Scientist: The surface our binder covers is a helix and the neighbouring strands and loops of a Peptidase M15A C-terminal domain-containing protein from a prokaryotic dsDNA virus.

The target sequence is: MKEYKNFKSKEFDSPDLPGSGDNMKDEFMELLQKAREIADTPFRITSGFRTEAYQLDLKRRGYKTAKNKSPHQEGYACDIACTDSKTRYLIIGSLMLAGFNRFGIGASFIHVDNSPNYTPNRVWTYKY

The starting minibinder, 77 residues long, is: MTKIEAFEKILKIFDKLQENGQKEPSAEDMGEIIAIIEEFDEYEKNNSEDGDELYNKHWEAYKEFFKKLFEEIKEEQ

Computed backbone of the complex, before any changes:
């Protein structure tokens, strides 16, 4: 991936593969950087790129994951830490303004992606 | 009611979908979402237009997102 003002590739590493954050797509990262500038608040990345092995490990541990290849495995997704309603409103709205249209919302995070393999204009929530 | 509270009320509808195993909102669910937006906009009719411009742009983005989703759901049903 290219260099970005507010993001380093290591923030997006799959936990099992240091350096794997370089697999993030610039088509995703350019929009994420725009959203970060609009929001004018730090985005704490809790998940970025995922190896197939790591995705399989999440599934084994009982986390609900995509049945098909995850946008995280494609480098088109990240999860941003978020636990309060004000920050959630600000971050999701800034992501929309930057051009994102796919959001998954958990109690402690926001999933965002621009995967070309999934239906655009969607929002969903996680039980956890 | 604030913009933040309106958005959280909308998210509660999606929580119900998740709990019921429903993948997408129905046209009725989208009608409820649009009603929340309209109720909030009516409540705010007396607000100044010179408020926080960033939060106003955010609210407009949310409204466009849900309006587009509603149109797509109507076309599929």
């Amino acid at each position: 991936m290219k260099e970005y003002k507010n993001f380093k590739s290591k923030e997006f590493d799959s936990p099992d593969l240091p350096g794997s954050g370089d697999n993030m797509k610039d088509e995703f990262m350019e929009l994420l950087q725009k959203a970060r500038e609009i929001a004018d608040t730090p985005f704490r990345i809790t998940s970025g790129f995922r190896t197939e092995a790591y995705q399989l490990d999440l599934k084994r541990r009982g986390y609900k994951t995509a049945k098909n290849k995850s946008p995280h495995q494609e480098g088109y997704a990240c999860d941003i830490a978020c636990t309060d309603s004000k920050t959630r409103y600000l971050i999701i709205g800034s992501l929309m303004l930057a051009g994102f249209n796919r959001f998954g919302i958990g109690a402690s995070f926001i999933h965002v992606d621009n995967s070309p393999n999934y239906t655009p204009n969607r929002v969903w929530t996680y039980k956890y | 009611m604030t913009k933040i509270e309106a958005f959280e009320k909308i998210l509660k509808i999606f929580d119900k979908l998740q709990e019921n195993g429903q993948k997408e909102p129905s046209a009725e669910d989208m009608g409820e979402i649009i009603a929340i937006i309209e109720e909030f906009d009516e409540y705010e009719k007396n607000n100044s237009e010179d408020g926080d411009e960033l939060y106003n742009k955010h609210w407009e983005a949310y409204k466009e997102f849900f309006k587009k989703l509603f149109e797509e759901i109507k076309e599929e049903q």

Colleague: All the structures and binding outcomes we discuss are computed, not measured. The binder presents its first and third helices to that surface, and the starting design is our current lead.

Scientist: In the binder, Lys3 rests against target Tyr89, and Gln18 against target Lys127. Could changing lysine 3 to arginine and glutamine 18 to asparagine cost some grip?

Colleague: Yes, the predicted grip loosens. Arg3 still meets Tyr89, while Asn18 hydrogen-bonds to target Lys64 and the Tyr126 backbone. Binder Lys57 loses target Leu97, but the contacts don't clearly explain the decline.

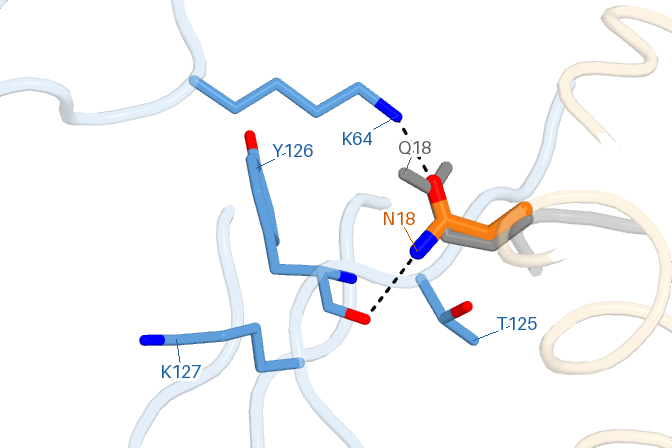
Glutamine 18 to asparagine, with the old side chain gray, the new one orange, and target Lys64, Tyr126 and Lys127 blue. Throughout, dashed lines are the polar contacts of just the one model drawn; the description keeps to bonds found in a majority of the models.

Scientist: Binder Asp15 hydrogen-bonds to target Thr125, and binder Phe65 nestles among target Met96, Phe103, Val123 and their neighbours. Would aspartate 15 to isoleucine with phenylalanine 65 to alanine outcompete the current lead?

Colleague: No, it is predicted to lose badly, with no reliable binding position. Alanine probably leaves that hydrophobic patch unfilled, and isoleucine's side chain cannot hydrogen-bond.

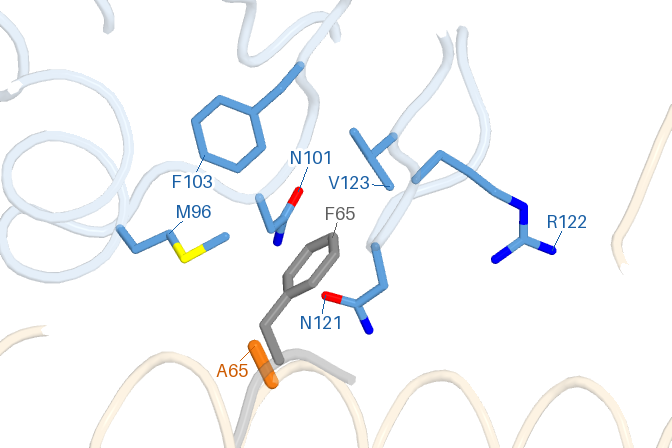
Phenylalanine 65 to alanine, overlaid on the earlier pose beside target Met96, Phe103 and Val123.

Scientist: Binder Phe14 also touches target Val123. Could phenylalanine 14 to histidine with phenylalanine 65 to leucine weaken the interaction?

Colleague: Yes, severe weakening is predicted, and the binder's placement becomes uncertain. Histidine is more polar and leucine lacks a flat ring, so either may spoil the packing.

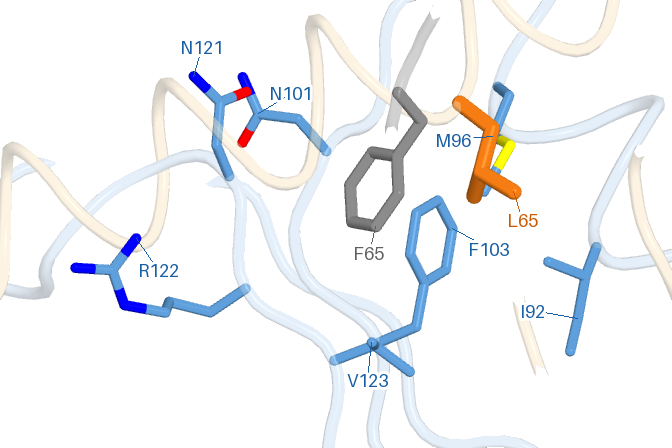
Phenylalanine 65 to leucine, overlaid on the earlier pose beside target Met96, Phe103 and Val123.

Scientist: Binder Tyr62 lies along the target helix, hydrogen-bonding to its backbone at Tyr89 and Gly93. Could tyrosine 62 to phenylalanine with lysine 3 to leucine cost some grip?

Colleague: Yes, the modelled grip loosens. Leu3 keeps target Tyr89, but Phe62 retains only target Met96. Without the hydroxyl, both hydrogen bonds go, which probably unseats the ring.

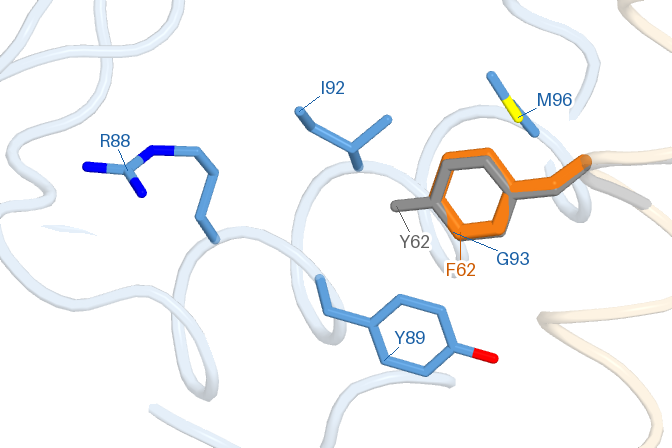
Tyrosine 62 to phenylalanine, beside target Tyr89, Gly93 and Met96.

Scientist: Binder Glu19 has no steady partner on the target. Would glutamate 19 to glutamine with phenylalanine 65 to isoleucine beat the current lead?

Colleague: No, it is expected to fall far behind, and no convincing arrangement emerges. I suspect branched isoleucine fits the ring's space poorly, though its effect isn't isolated.

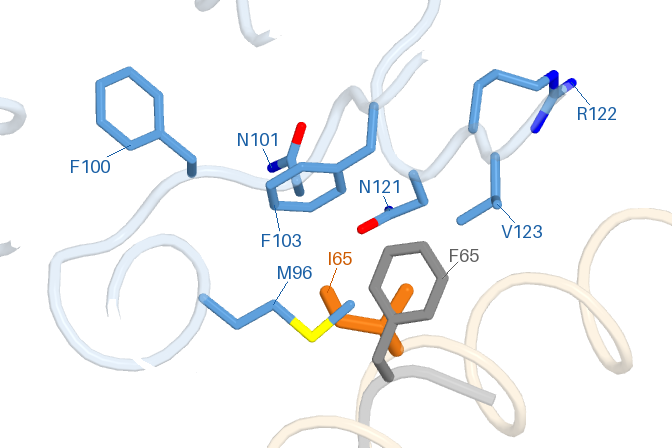
Phenylalanine 65 to isoleucine, near target Met96, Phe103 and Val123.

Scientist: Binder Lys68, in the third helix, leans on target Asn121. Could lysine 68 to tyrosine with lysine 3 to arginine weaken the interaction?

Colleague: Yes, the prediction is much weaker. Both replacements keep their partners, and only the contact between binder Lys57 and target Leu97 disappears, leaving so large a drop unexplained.

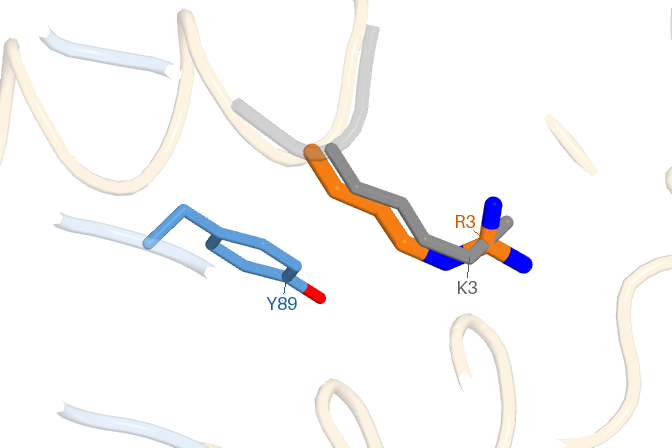
Lysine 3 to arginine, beside target Tyr89.

Scientist: Binder Tyr55 touches target Tyr89 and hydrogen-bonds to it through its own backbone, while binder Lys57 meets target Leu97. Could tyrosine 55 to isoleucine with lysine 57 to leucine loosen the grip?

Colleague: Yes, the computed grip loosens. Those contacts survive, and binder Leu54 even gains target Leu90. Perhaps isoleucine covers Tyr89 less well than a ring does, but that is a guess.

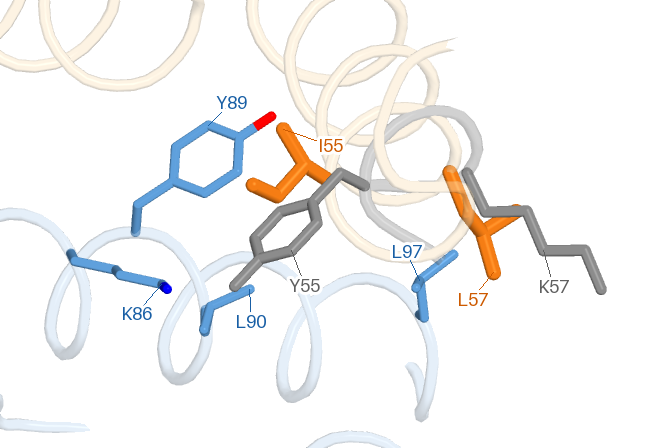
Tyrosine 55 to isoleucine and lysine 57 to leucine, with target Tyr89, Leu90 and Leu97.

Scientist: Binder His58 sits against the target helix, hydrogen-bonding to its Ser94 and the Leu90 backbone. Would histidine 58 to tyrosine with phenylalanine 65 to tyrosine outcompete the current lead?

Colleague: No, it is predicted to lose. Tyr58 keeps a bond to Ser94 but drops the backbone bonds, while Tyr65 bonds to the target backbone at Asn101 and Arg122. Those gains may not repay the cost of accommodating larger side chains and burying a hydroxyl.

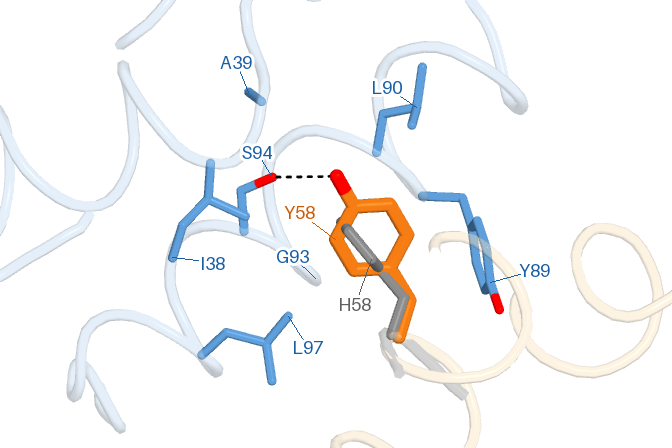
Histidine 58 to tyrosine, beside target Leu90, Ser94 and Leu97.

Scientist: Binder Leu54 only grazes target Ile38 and Leu90. Could leucine 54 to lysine with phenylalanine 65 to lysine weaken the interaction?

Colleague: Yes, drastically in the prediction, which finds no dependable placement. Both replacements bring charge to hydrophobic surfaces, probably at greater cost in the enclosed position 65.

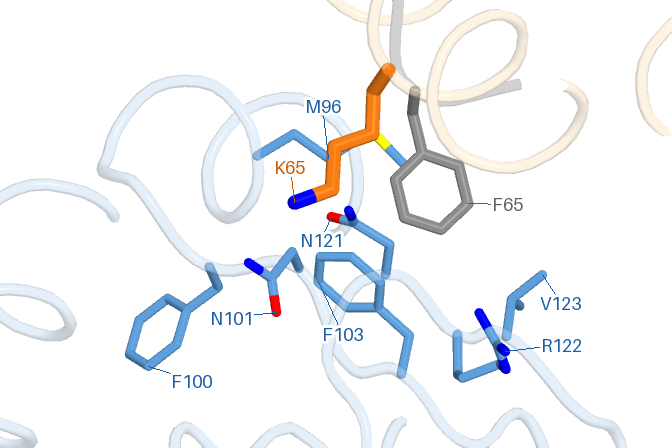
Phenylalanine 65 to lysine, overlaid on the earlier pose beside target Met96, Phe103 and Val123.

Scientist: Binder Gln18 touches target Lys127, while Lys23, in the binder's following loop, has no lasting contact. Could glutamine 18 to methionine with lysine 23 to glutamate cost some grip?

Colleague: No, the predicted grip tightens, and this design becomes the current lead. Met18 settles against target Gly106 and Thr125. Glu23 forms a salt bridge with target Lys64, and its backbone hydrogen-bonds to Thr125. Matching charge and new packing plausibly anchor this end of the binder, though neither replacement can take sole credit.

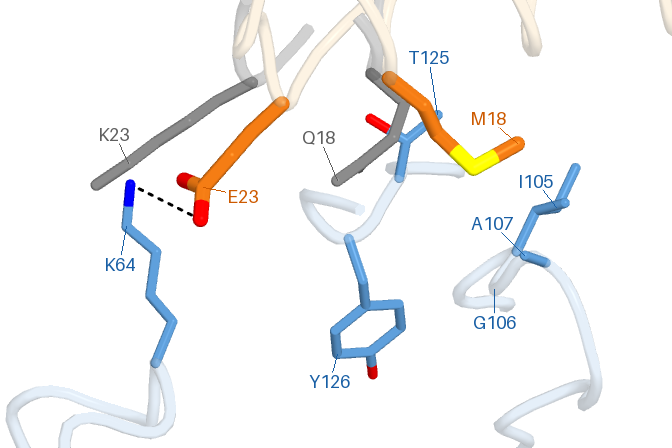
Glutamine 18 to methionine and lysine 23 to glutamate, with the old binder overlaid on the new pose near target Lys64, Gly106 and Thr125.

Scientist: Binder Ile4 now touches target Lys86 and Tyr89, and binder His58 still bonds to target Ser94. Would isoleucine 4 to leucine with histidine 58 to valine outcompete the current lead?

Colleague: Plausibly not; they are predicted to be evenly matched, so the lead stays. Leu4 adds target Ser85, while Val58 keeps only target Tyr89 and Gly93. Binder Leu54 gains target Leu90, perhaps offsetting some of the loss.

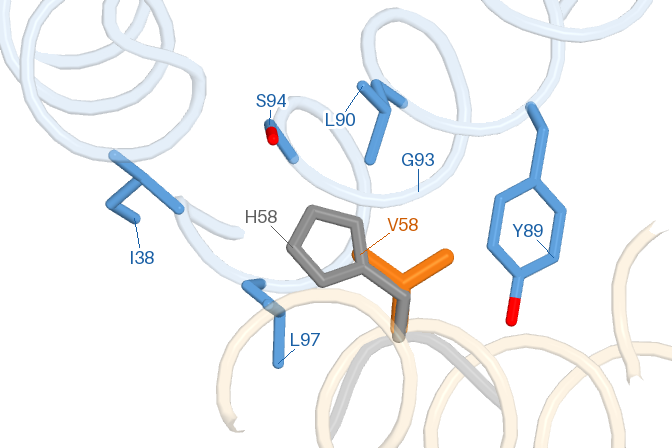
Histidine 58 to valine, beside target Tyr89, Gly93 and Ser94.

Scientist: Binder Glu8 rests on target Ser85, and the backbone of binder Trp59 bonds to target Tyr89. Could glutamate 8 to threonine with tryptophan 59 to glycine weaken the interaction?

Colleague: Yes, a large loss is expected. Both new residues merely brush their partners, and that hydrogen bond disappears. Glycine's flexibility and missing bulk may also destabilize the third helix.

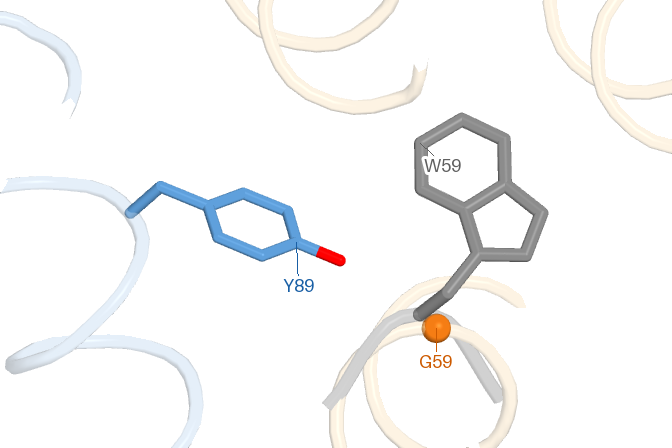
Tryptophan 59 to glycine, beside target Tyr89.

Scientist: Binder Phe14 now spans target Ile105, Val123 and Thr125. Could phenylalanine 14 to leucine with histidine 58 to valine cost some grip?

Colleague: No, the modelled grip stays about as before, and the lead is unchanged. Leu14 keeps only Val123, and Val58 again meets target Tyr89 and Gly93. Contacts regained elsewhere, including binder Phe7 with target Ile92, may compensate.

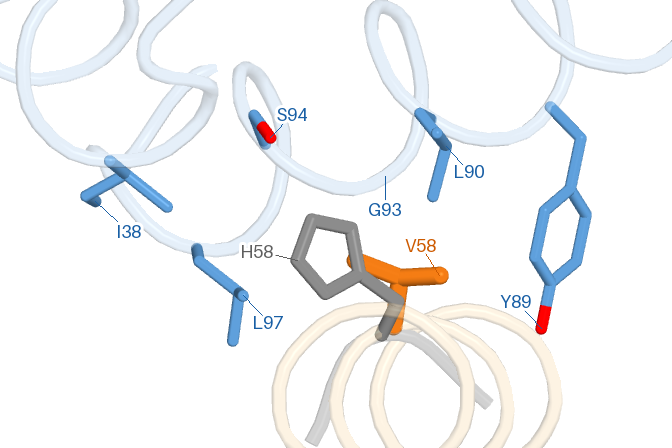
Histidine 58 to valine, near target Tyr89, Gly93 and Leu97.

Scientist: Binder Met18 covers target Gly106 and Thr125, and Pro25 in the binder's loop touches target Val123. Would methionine 18 to glutamate with proline 25 to asparagine beat the current lead?

Colleague: No, it is predicted to lose heavily. Glu18 trades that packing for a salt bridge with target Lys64, and Asn25 hardly reaches Val123. The charge pair apparently cannot make up for lost packing and proline's stiffness.

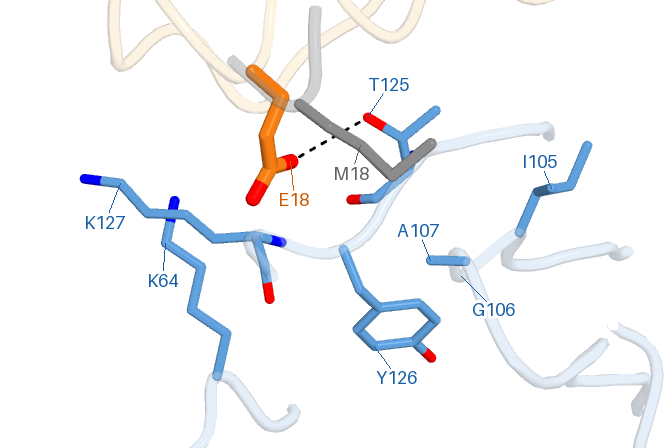
Methionine 18 to glutamate, beside target Lys64, Gly106 and Thr125.

Scientist: Binder Phe7 lies against target Arg88 and Tyr89, sharing the latter with binder Tyr55. Could phenylalanine 7 to lysine with tyrosine 55 to histidine weaken the interaction?

Colleague: Yes, computed binding falls steeply, with no trustworthy pose. Lysine may be repelled by Arg88, and both replacements probably erode the hydrophobic cover around Tyr89.

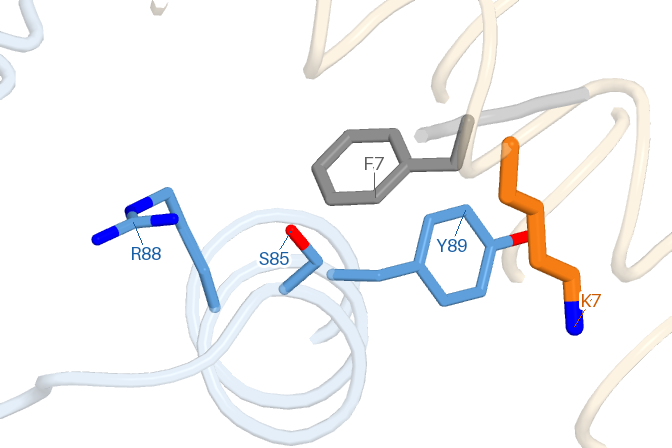
Phenylalanine 7 to lysine, beside target Ser85, Arg88 and Tyr89.

Scientist: Binder Lys3 now only skims target Tyr89, and binder Lys68 still meets target Asn121. Could lysine 3 to glutamate with lysine 68 to leucine loosen the grip?

Colleague: Yes, the predicted grip loosens sharply. The placement is too uncertain for contacts to explain why, although making an acidic binder still more negative might contribute.

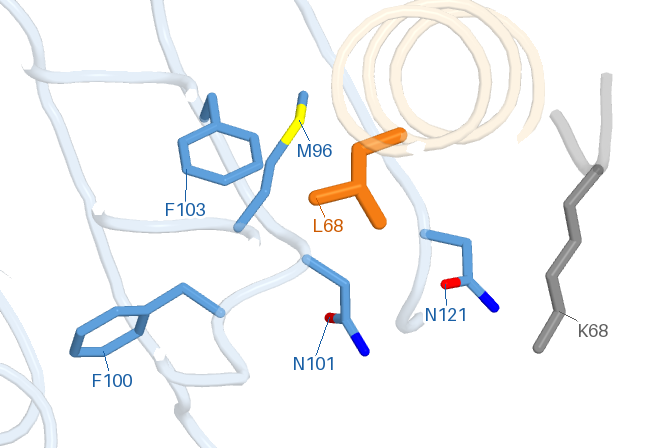
Lysine 68 to leucine, overlaid on the earlier pose near target Asn101 and Asn121.

Scientist: Binder Leu17 touches target Thr125, and binder Leu69 touches target Arg122. Would leucine 17 to histidine with leucine 69 to arginine outcompete the current lead?

Colleague: No, it is expected to lose by a wide margin. His17 has no stable target contact, and Arg69 puts positive charge beside Arg122. Lost packing and repulsion could both matter.

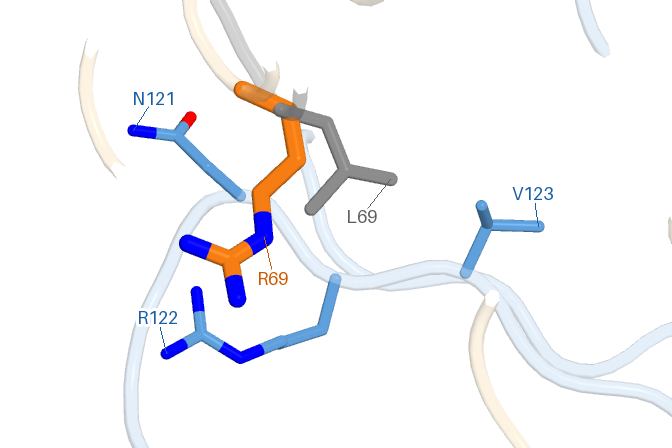
Leucine 69 to arginine, beside target Asn121, Arg122 and Val123.

Scientist: Binder Glu19 still lacks a steady partner, and binder His58 retains its bond to target Ser94. Could glutamate 19 to lysine with histidine 58 to valine weaken the interaction?

Colleague: Unlikely; the pair is predicted to strengthen it, making this the current lead. Lys19 lies against target Tyr128, Val58 meets target Tyr89 and Gly93, and binder Leu54 gains target Ile38 and Leu90. Since the other Val58 designs only draw level, Lys19 plausibly helps, though it never appears alone.

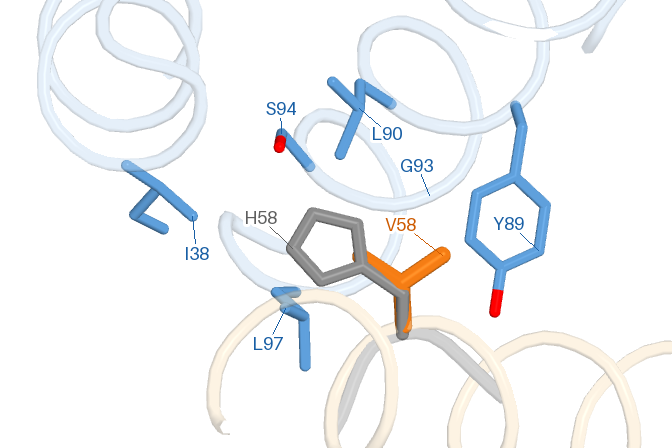
Histidine 58 to valine, with target Ile38, Tyr89, Leu90 and Gly93.

Scientist: Which design is best overall?

Colleague: This one, which is predicted to bind far better than the start. It carries glutamine 18 to methionine, glutamate 19 to lysine, lysine 23 to glutamate and histidine 58 to valine.

Its sequence is: MTKIEAFEKILKIFDKLMKNGQEEPSAEDMGEIIAIIEEFDEYEKNNSEDGDELYNKVWEAYKEFFKKLFEEIKEEQ

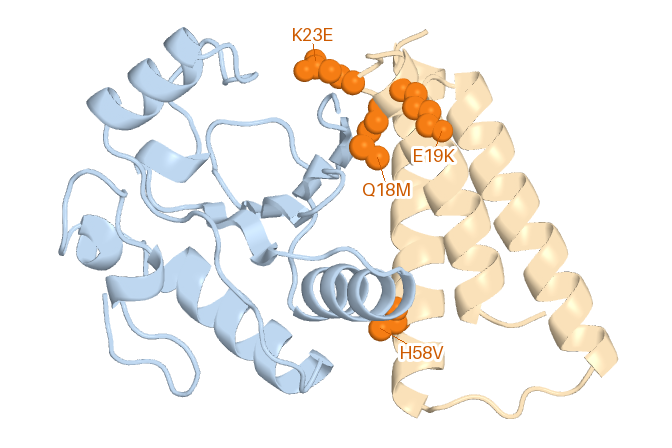
The final complex, with the target pale blue, the binder pale orange, and side chains that differ from the start as orange spheres.

Scientist: So what does this target want from a binder?

Colleague: The predictions favor an aromatic centre: binder Phe65 on target Met96, Phe103 and Val123, binder Tyr62 with its hydroxyl bonded to the target helix, and binder Phe7, Tyr55 and Trp59 around target Tyr89. At the edge, they favor methionine at 18 against target Thr125, lysine at 19 against target Tyr128, glutamate at 23 facing target Lys64, and glutamates at 72 and 76 facing target Arg122. Binder position 58 accepts a small valine, and 14 tolerates leucine alongside it.

Because the replacements come in pairs, individual preferences remain inferences. Still, the predictions argue against replacing binder Phe65 or Lys68, removing the hydroxyl at 62, putting glycine at 59, swapping the nonpolar residues at 17, 18 and 25 for polar ones, or placing positive charge beside target Arg88 or Arg122.